Engineer: The target is the C2 domain of human Intersectin-1.

Target sequence: KKREKAYLVRSQRATGIGRLMVNVVEGIELKPCRSHGKSNPYCEVTMGSQCHITKTIQDTLNPKWNSNCQFFIRDLEQEVLCITVFERDQFSPDDFLGRTEIRVADIKKDQGSKGPV

Starting minibinder: SNFFPFPKFFVFIFYMLPSEEMLKEILAGDDDDEDEEDLEELLEELMEEVKEEMREFGEKIGQPEAAENMVEQYENDPEFRKQFFQ

The predicted pose of the binder on its target:
């Protein structure tokens, strides 16, 4: 009886609602945007209307953000994860440094994905 | 050396656990004391399973340090931890 209820909970989980789990690890050798030869980089991570923004790390071309976030997946076949790197400026618009897009459908149920390496 | 114009990242799909309220409904019975103990035991088991799942994905894709970072936040941040449950 107790084992049957535990099995039901775990079974419901396997067919239930999913979240996309993301760790934005680091940037490597980013473009220098400031006059002293460094940058203040951060990442914007989006999926549809959902958005996560990492902390800004000052004066580095090799930021280690280690920023965790989650996104609610409404449609496995249509959702796209977008990770964009910006450079923070105090007095002008932020600079775009790069973008990558990952289709959620390409991420397998039993395996994660990483990039780039 | 190599130029990387994009960030290094780690992603996976996590299927959410039932909420505590949903678990209470699944475990509901006439014996309130037994149901409370069963709920606590089940919650502890599920919480450990989440951490093991994160570690397994980290190992599978060669990112064990990122997985441990996520496990650490799971252990220390109640708001992050809540997001793993419906």
């Amino acid at each position: 009886k107790k084992r049957e209820k535990a099995y039901l909970v775990r079974s419901q989980r396997a067919t239930g609602i999913g979240r996309l789990m993301v760790n934005v690890v680091e940037g490597i050798e980013l473009k220098p945007c400031r006059s002293h030869g460094k940058s203040n980089p951060y990442c914007e991570v989006t999926m549809g209307s959902q958005c996560h923004i990492t902390k800004t790390i000052q004066d580095t071309l090799n930021p280690k953000w280690n920023s965790n976030c989650q996104f609610f997946i409404r449609d496995l076949e249509q959702e796209v994860l977008c990770i964009t790197v910006f450079e923070r400026d105090q007095f002008s618009p932020d600079d775009f440094l790069g973008r990558t897009e990952i289709r959620v459908a390409d991420i397998k149920k039993d395996q994660g994905s990483k990039g780039p390496v | 050396s190599n130029f990387f114009p994009f960030p290094k990242f780690f992603v996976f799909i996590f299927y959410m656990l039932p909420s505590e309220e949903m678990l209470k409904e699944i475990l509901a019975g006439d014996d309130d004391d037994e149901d409370e103990e069963d709920l606590e035991e089940l919650l502890e088991e599920l919480m450990e399973e989440v951490k093991e799942e994160m570690r397994e994905f980290g190992e599978k894709i060669g990112q064990p340090e990122a997985a441990e970072n996520m496990v650490e936040q799971y252990e220390n941040d109640p708001e992050f931890r809540k997001q793993f449950f419906q």

Analyst: The structures and binding effects are all predictions rather than measurements, and they may be mistaken.

Engineer: The first trial makes F9→Y and M16→Y in the binder. What happens?

Analyst: The pair is predicted to bind worse, so the starting design remains the current lead. On the binder's strand, Y9 still meets target I83, T100 and I102 but loses K114 and the backbone hydrogen bond to G115. Loop residue Y16 adds a hydrogen bond to target R19. A hydroxyl may suit position 9's greasy surroundings poorly, though neither mutation is tested alone.

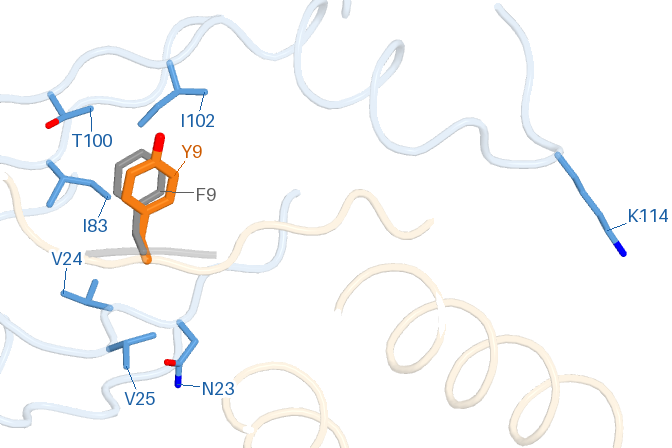
F9→Y near target I83, T100 and I102, with the old side chain gray, the new one orange and target residues blue. Throughout, dashed lines are the polar contacts of just the one model drawn; only those that persist from model to model count as bonds in the text.

Engineer: What about E34→F with Q83→M?

Analyst: That is a predicted gain, and both carry forward. Loop residue E34 has no lasting partner, whereas F34 lies against target K2 and K5. In the fourth helix, M83 gives up hydrogen bonds to target R19 and Q70 but rests on M21 and Q70. Added nonpolar contact may explain the result, since even lysine offers a hydrocarbon stem.

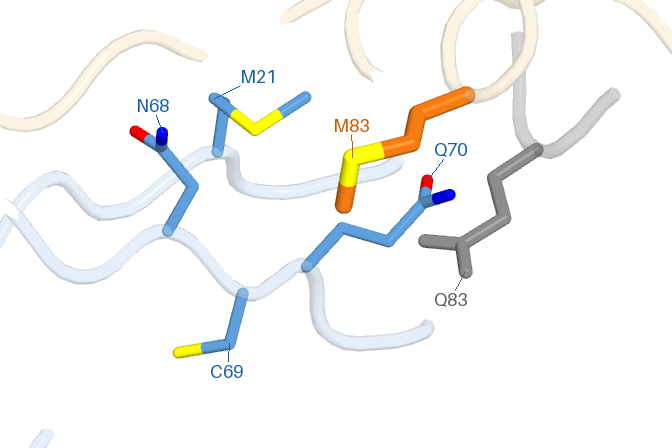
Q83→M beside target M21, N68, C69 and Q70.

Engineer: How do F9→V, M16→P, F57→Y and E75→D fare?

Analyst: They are predicted to improve binding, and all join the current lead. The smaller binder V9 keeps target I83 and releases T100 and I102, while nearby binder V11 gains target L20 and L81. P16 and Y57 keep their predecessors' partners, and D75 makes no stable contact. Less bulk at position 9 may let the strand settle, but the credit belongs to the set.

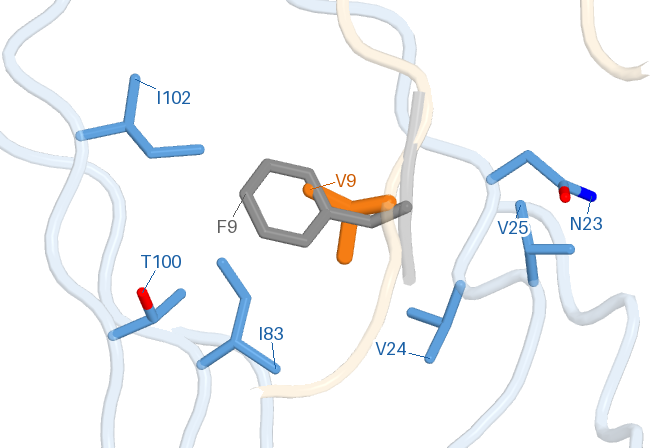
F9→V near target V24, I83, T100 and I102.

Engineer: And K8→M, Y15→W, G29→E and M83→F?

Analyst: This set is predicted to be damaging and is dropped. M8 keeps its backbone bonds but no longer packs against target V25. In the loop after the strand, W15 leaves target I17 and reaches L76, G115 and P116. F83 loses target C69 and the backbone bond to R19, and E29 finds no partner. Any of these could contribute.

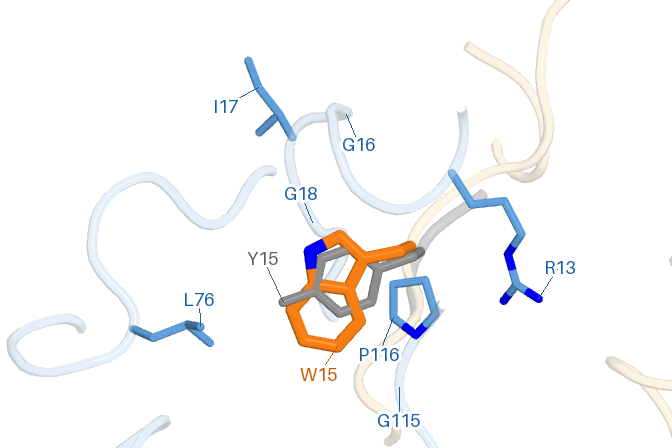
Y15→W among target R13, I17, G18, L76 and P116.

Engineer: What comes of I13→S and A66→F?

Analyst: Predicted binding hardly changes, so the current lead stays. On the strand, S13 gives up isoleucine's packing with target I73, V104, I107 and K108, but adds a hydrogen bond to Q111 and touches P116. F66, in the third helix, reaches target V25. The gains may offset the losses.

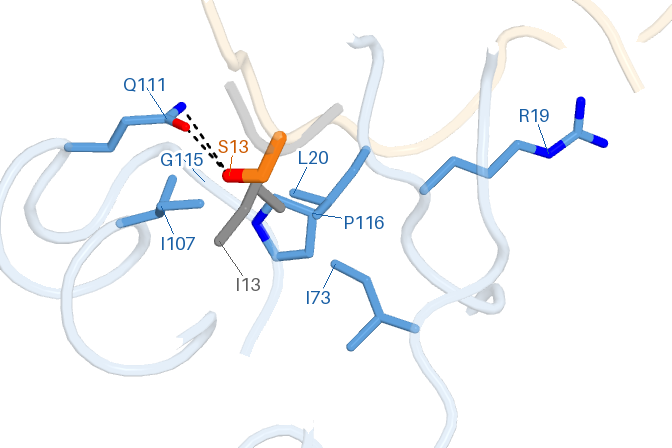
I13→S near target I73, I107, Q111 and P116.

Engineer: How about K8→Y with F12→V?

Analyst: They are predicted to be tolerated, with no advantage, and are not kept. Y8 preserves the backbone bonds to target V25 and E26, and V12 the one to target M21. Strand pairing uses main-chain atoms, which may be why different side chains can serve here.

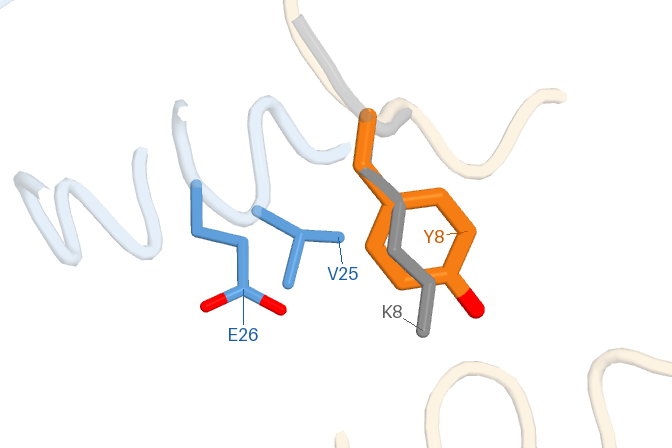
K8→Y alongside target V25 and E26.

Engineer: What do P5→N, F12→Y, Y15→P and Q73→K do?

Analyst: They are predicted to impair binding and are discarded. P15 loses the backbone bond to target R13 and the packing with I17 and G18. Proline has no amide hydrogen and restricts the backbone, so it may disrupt this loop. However, K73 also loses hydrogen bonds to target N66 and N68, and Y12 shifts its packing from target M21 to Q111. N5 only grazes the surface.

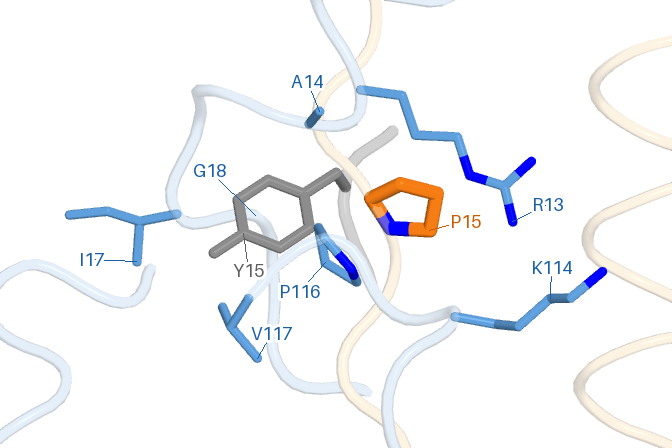
Y15→P near target R13, I17, G18 and P116.

Engineer: Next come G29→D, E45→Q, Q73→L and M83→W.

Analyst: The prediction is about level, and none is retained. Q45 loses the salt bridge to target R10, and L73 cannot make glutamine's hydrogen bonds to target N66 and N68. The broad W83 ring adds contact with target M21 and N68, possibly compensating. D29 stays peripheral.

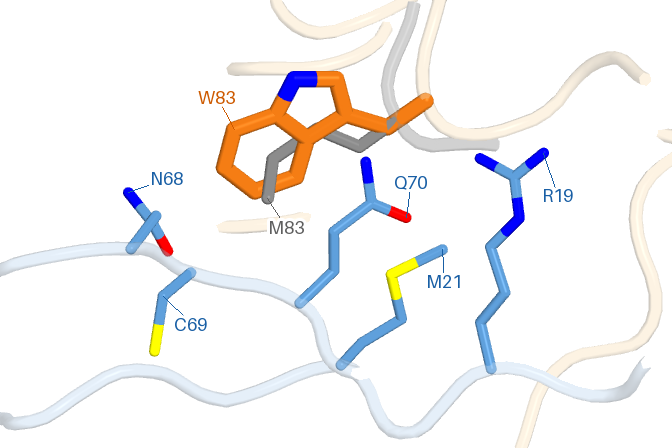
M83→W beside target R19, M21, N68, C69 and Q70.

Engineer: What about P16→K and Q73→M?

Analyst: They are predicted to be neutral, leaving the current lead in place. K16 still leans on target R19, although this brings like charges close. M73 replaces its hydrogen bonds with packing against target N68. The contacts don't show why this costs so little.

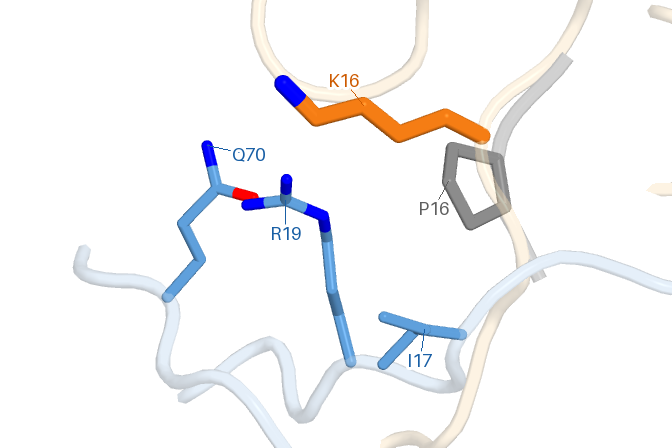
P16→K near target I17, R19 and Q70.

Engineer: And F14→Y with P16→M?

Analyst: Binding is predicted to stay much the same, so neither is adopted. At the strand's end, Y14 hydrogen-bonds to target Q70 but leaves R13. M16 gains a backbone bond to target I17 and touches F72, while binder Y15 loses its bond to target R13. This looks like an even exchange.

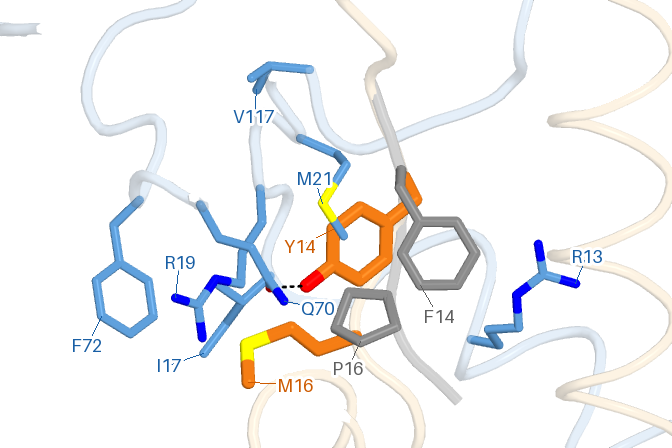
F14→Y and P16→M among target R13, I17, R19, Q70 and F72.

Engineer: How do F34→Y and Y57→F compare?

Analyst: They are predicted to make little difference and are set aside. Y34 no longer holds target K2 and K5, and F57, in the second helix, keeps target Q111 but loses D110. That cautions against crediting F34 alone for the earlier predicted gain.

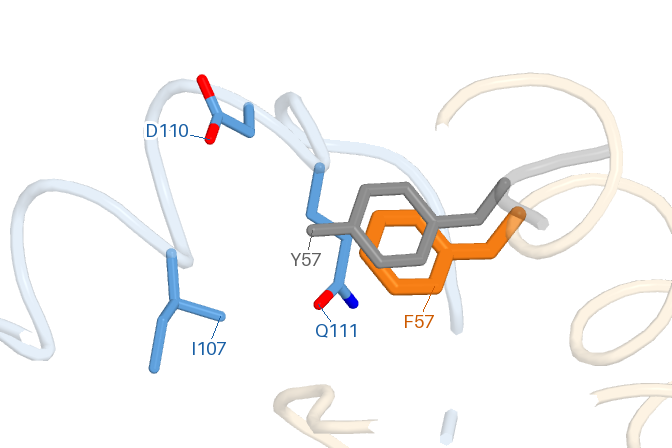
Y57→F beside target I107, D110 and Q111.

Engineer: What happens with F14→Q, L27→Q, Y57→F and M83→E?

Analyst: The combination is predicted to be tolerated, without displacing the current lead. Target R19 gains a hydrogen bond from Q14 and a salt bridge from E83, both natural partners for arginine. Yet E83 leaves target C69 and Q70, and binder V11 loses target L20 and L81, so polar gains may balance lost packing. Q27 and F57 change little.

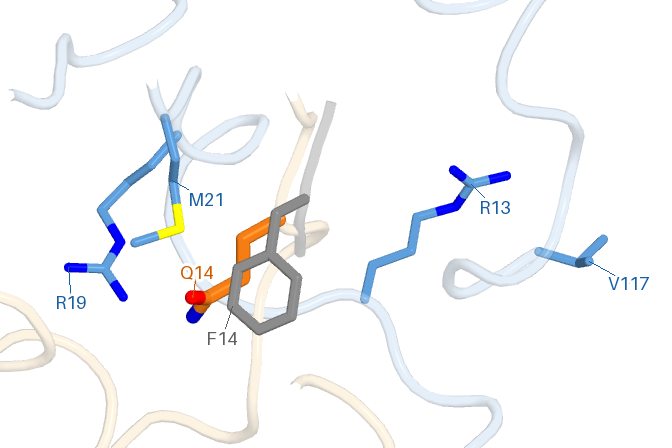
F14→Q near target R13, R19 and M21.

Engineer: And P7→Y with E53→I?

Analyst: No clear change is predicted, and they are not carried on. At the strand's start, Y7 keeps target I83 and V85 and adds hydrogen bonds to T100, while I53 on the second helix meets target P116 and V117. Binder F6 loses target R99 and T100, perhaps cancelling the benefit.

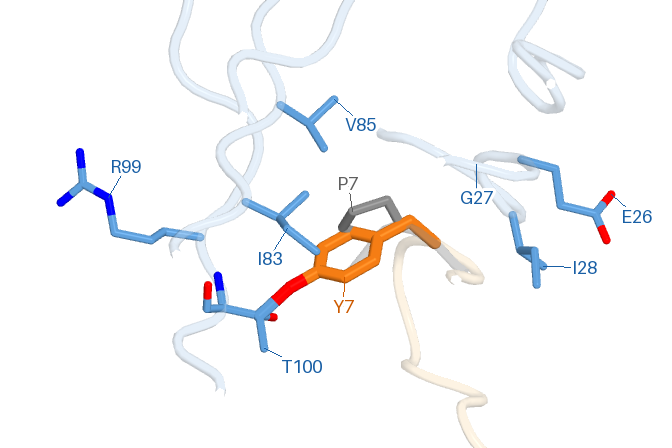
P7→Y among target I83, V85, R99 and T100.

Engineer: What about P7→L with F14→S?

Analyst: This pair is predicted to bind slightly better and becomes the current lead. L7 retains target I83 and V85 and also reaches W65, while binder F6 gains a backbone bond to target I28. S14 loses target R13 but keeps M21 and the backbone bond to R19. Leucine may fill the hydrophobic patch more fully, though its effect is not separated from serine's.

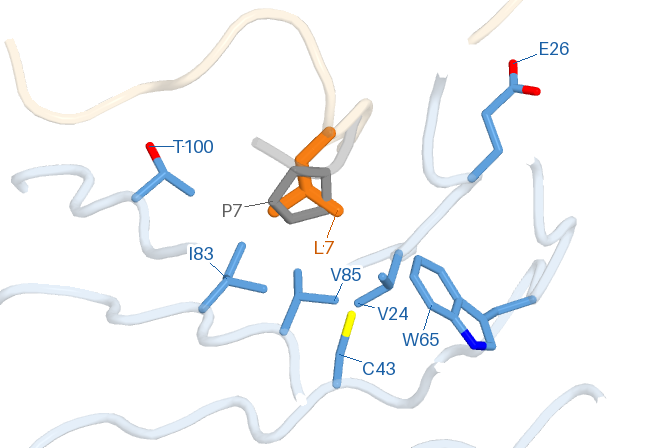
P7→L near target C43, W65, I83 and V85.

Engineer: How do I13→F and K60→R fare?

Analyst: Predicted binding is essentially unchanged, so neither is kept. F13 gains target I17, G18 and L20 but loses I107. From the second helix, R60 hydrogen-bonds to the target backbone at Q111 as well as D110. There seems to be room for a ring at position 13, without evident reward.

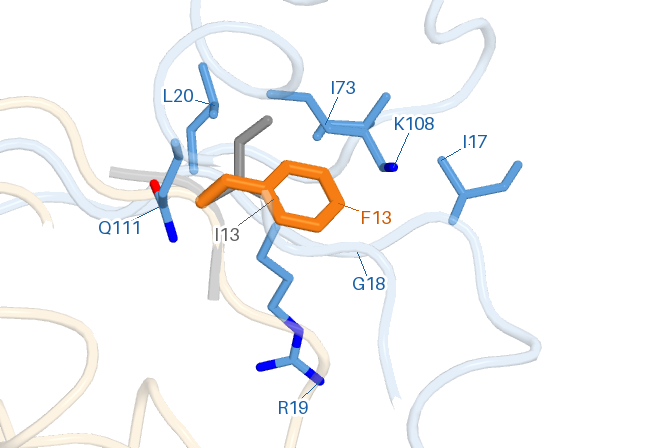
I13→F among target I17, L20, I73, K108 and Q111.

Engineer: What do K8→F, V9→F, F12→Y and M83→Q give?

Analyst: A predicted loss, so the current lead stands. F9 regains target T100 and I102 at the expense of V24. F8 stops packing against target V25, Q83 loses target M21 and C69, and Y12 keeps the same partners. This fits a preference for valine at 9 and methionine at 83, without isolating either.

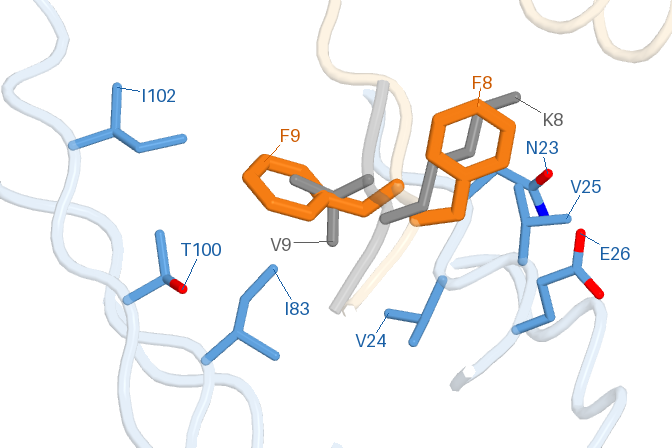
V9→F and K8→F near target V24, V25, E26, I83 and I102.

Engineer: And P16→D with Q86→W?

Analyst: They are predicted to bind about equally well and are not adopted. D16 trades packing with target R19 for a salt bridge to R13, and the terminal W86 finds no stable partner. The binder also shifts on the target, which makes individual effects hard to read.

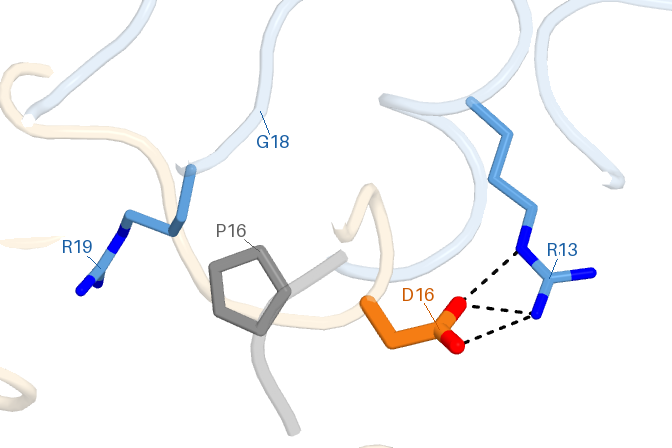
P16→D beside target R13, G18 and R19.

Engineer: What about F6→L and Y15→E?

Analyst: They are predicted to impair binding and are dropped. Both loop residues keep their backbone bonds, but L6 loses target G98, and E15 exchanges packing across target R13, G16, I17 and G18 for A14 alone. Binder V11 also loses target L20 and L81. Tyrosine may fit this target loop especially well, since tryptophan, proline and glutamate all appear in predicted losses, though always with other mutations.

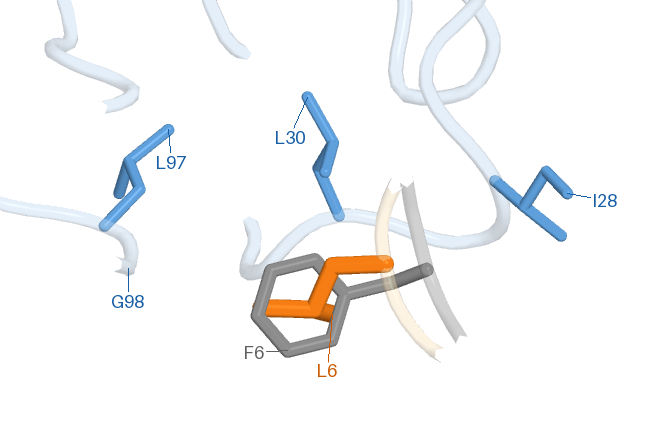
F6→L near target I28, L30, L97 and G98.

Engineer: Which design is best overall?

Analyst: The one carrying P7→L, F9→V, F14→S, M16→P, E34→F, F57→Y, E75→D and Q83→M. It is predicted to bind far better than the start, and its interface is modelled with confidence.

Final sequence: SNFFPFLKVFVFISYPLPSEEMLKEILAGDDDDFDEEDLEELLEELMEEVKEEMREYGEKIGQPEAAENMVEQYDNDPEFRKMFFQ

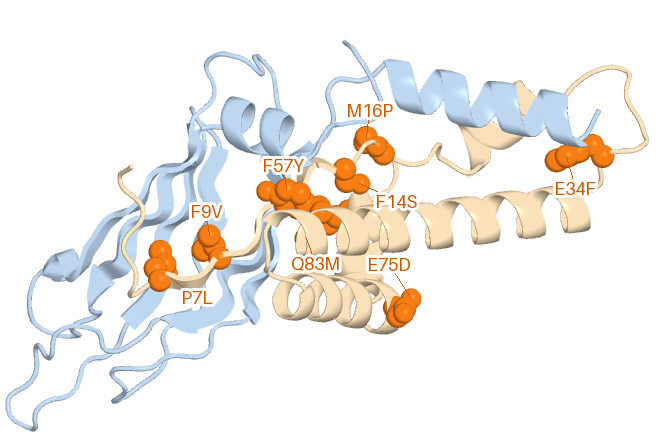
The whole final complex, with the target pale blue, the binder pale orange and side chains that differ from the start as orange spheres.

Engineer: So what does this target want from a binder?

Analyst: The predictions favor a strand at binder positions 7 to 14 that pairs its backbone with target R19, M21, N23, V25 and E26. Aliphatic side chains at 7, 9, 11 and 13 cover the target's hydrophobic surface, including W65, I83, L81 and I73. They also favor tyrosine at 15 against the target loop around I17, and methionine at 83 against target M21, C69 and Q70. Around this core, binder D38, E45, E49 and E53 offer acidic partners to K2, R10 and R13 on the target's helix. Binder positions 14 and 16 accept varied chemistry.

The changes to avoid are replacing binder Y15, putting an aromatic ring at 9 and, less clearly, tyrosine at 12 or a purely nonpolar residue at 8. Every trial combines mutations, so each of these preferences is an inference from the predictions.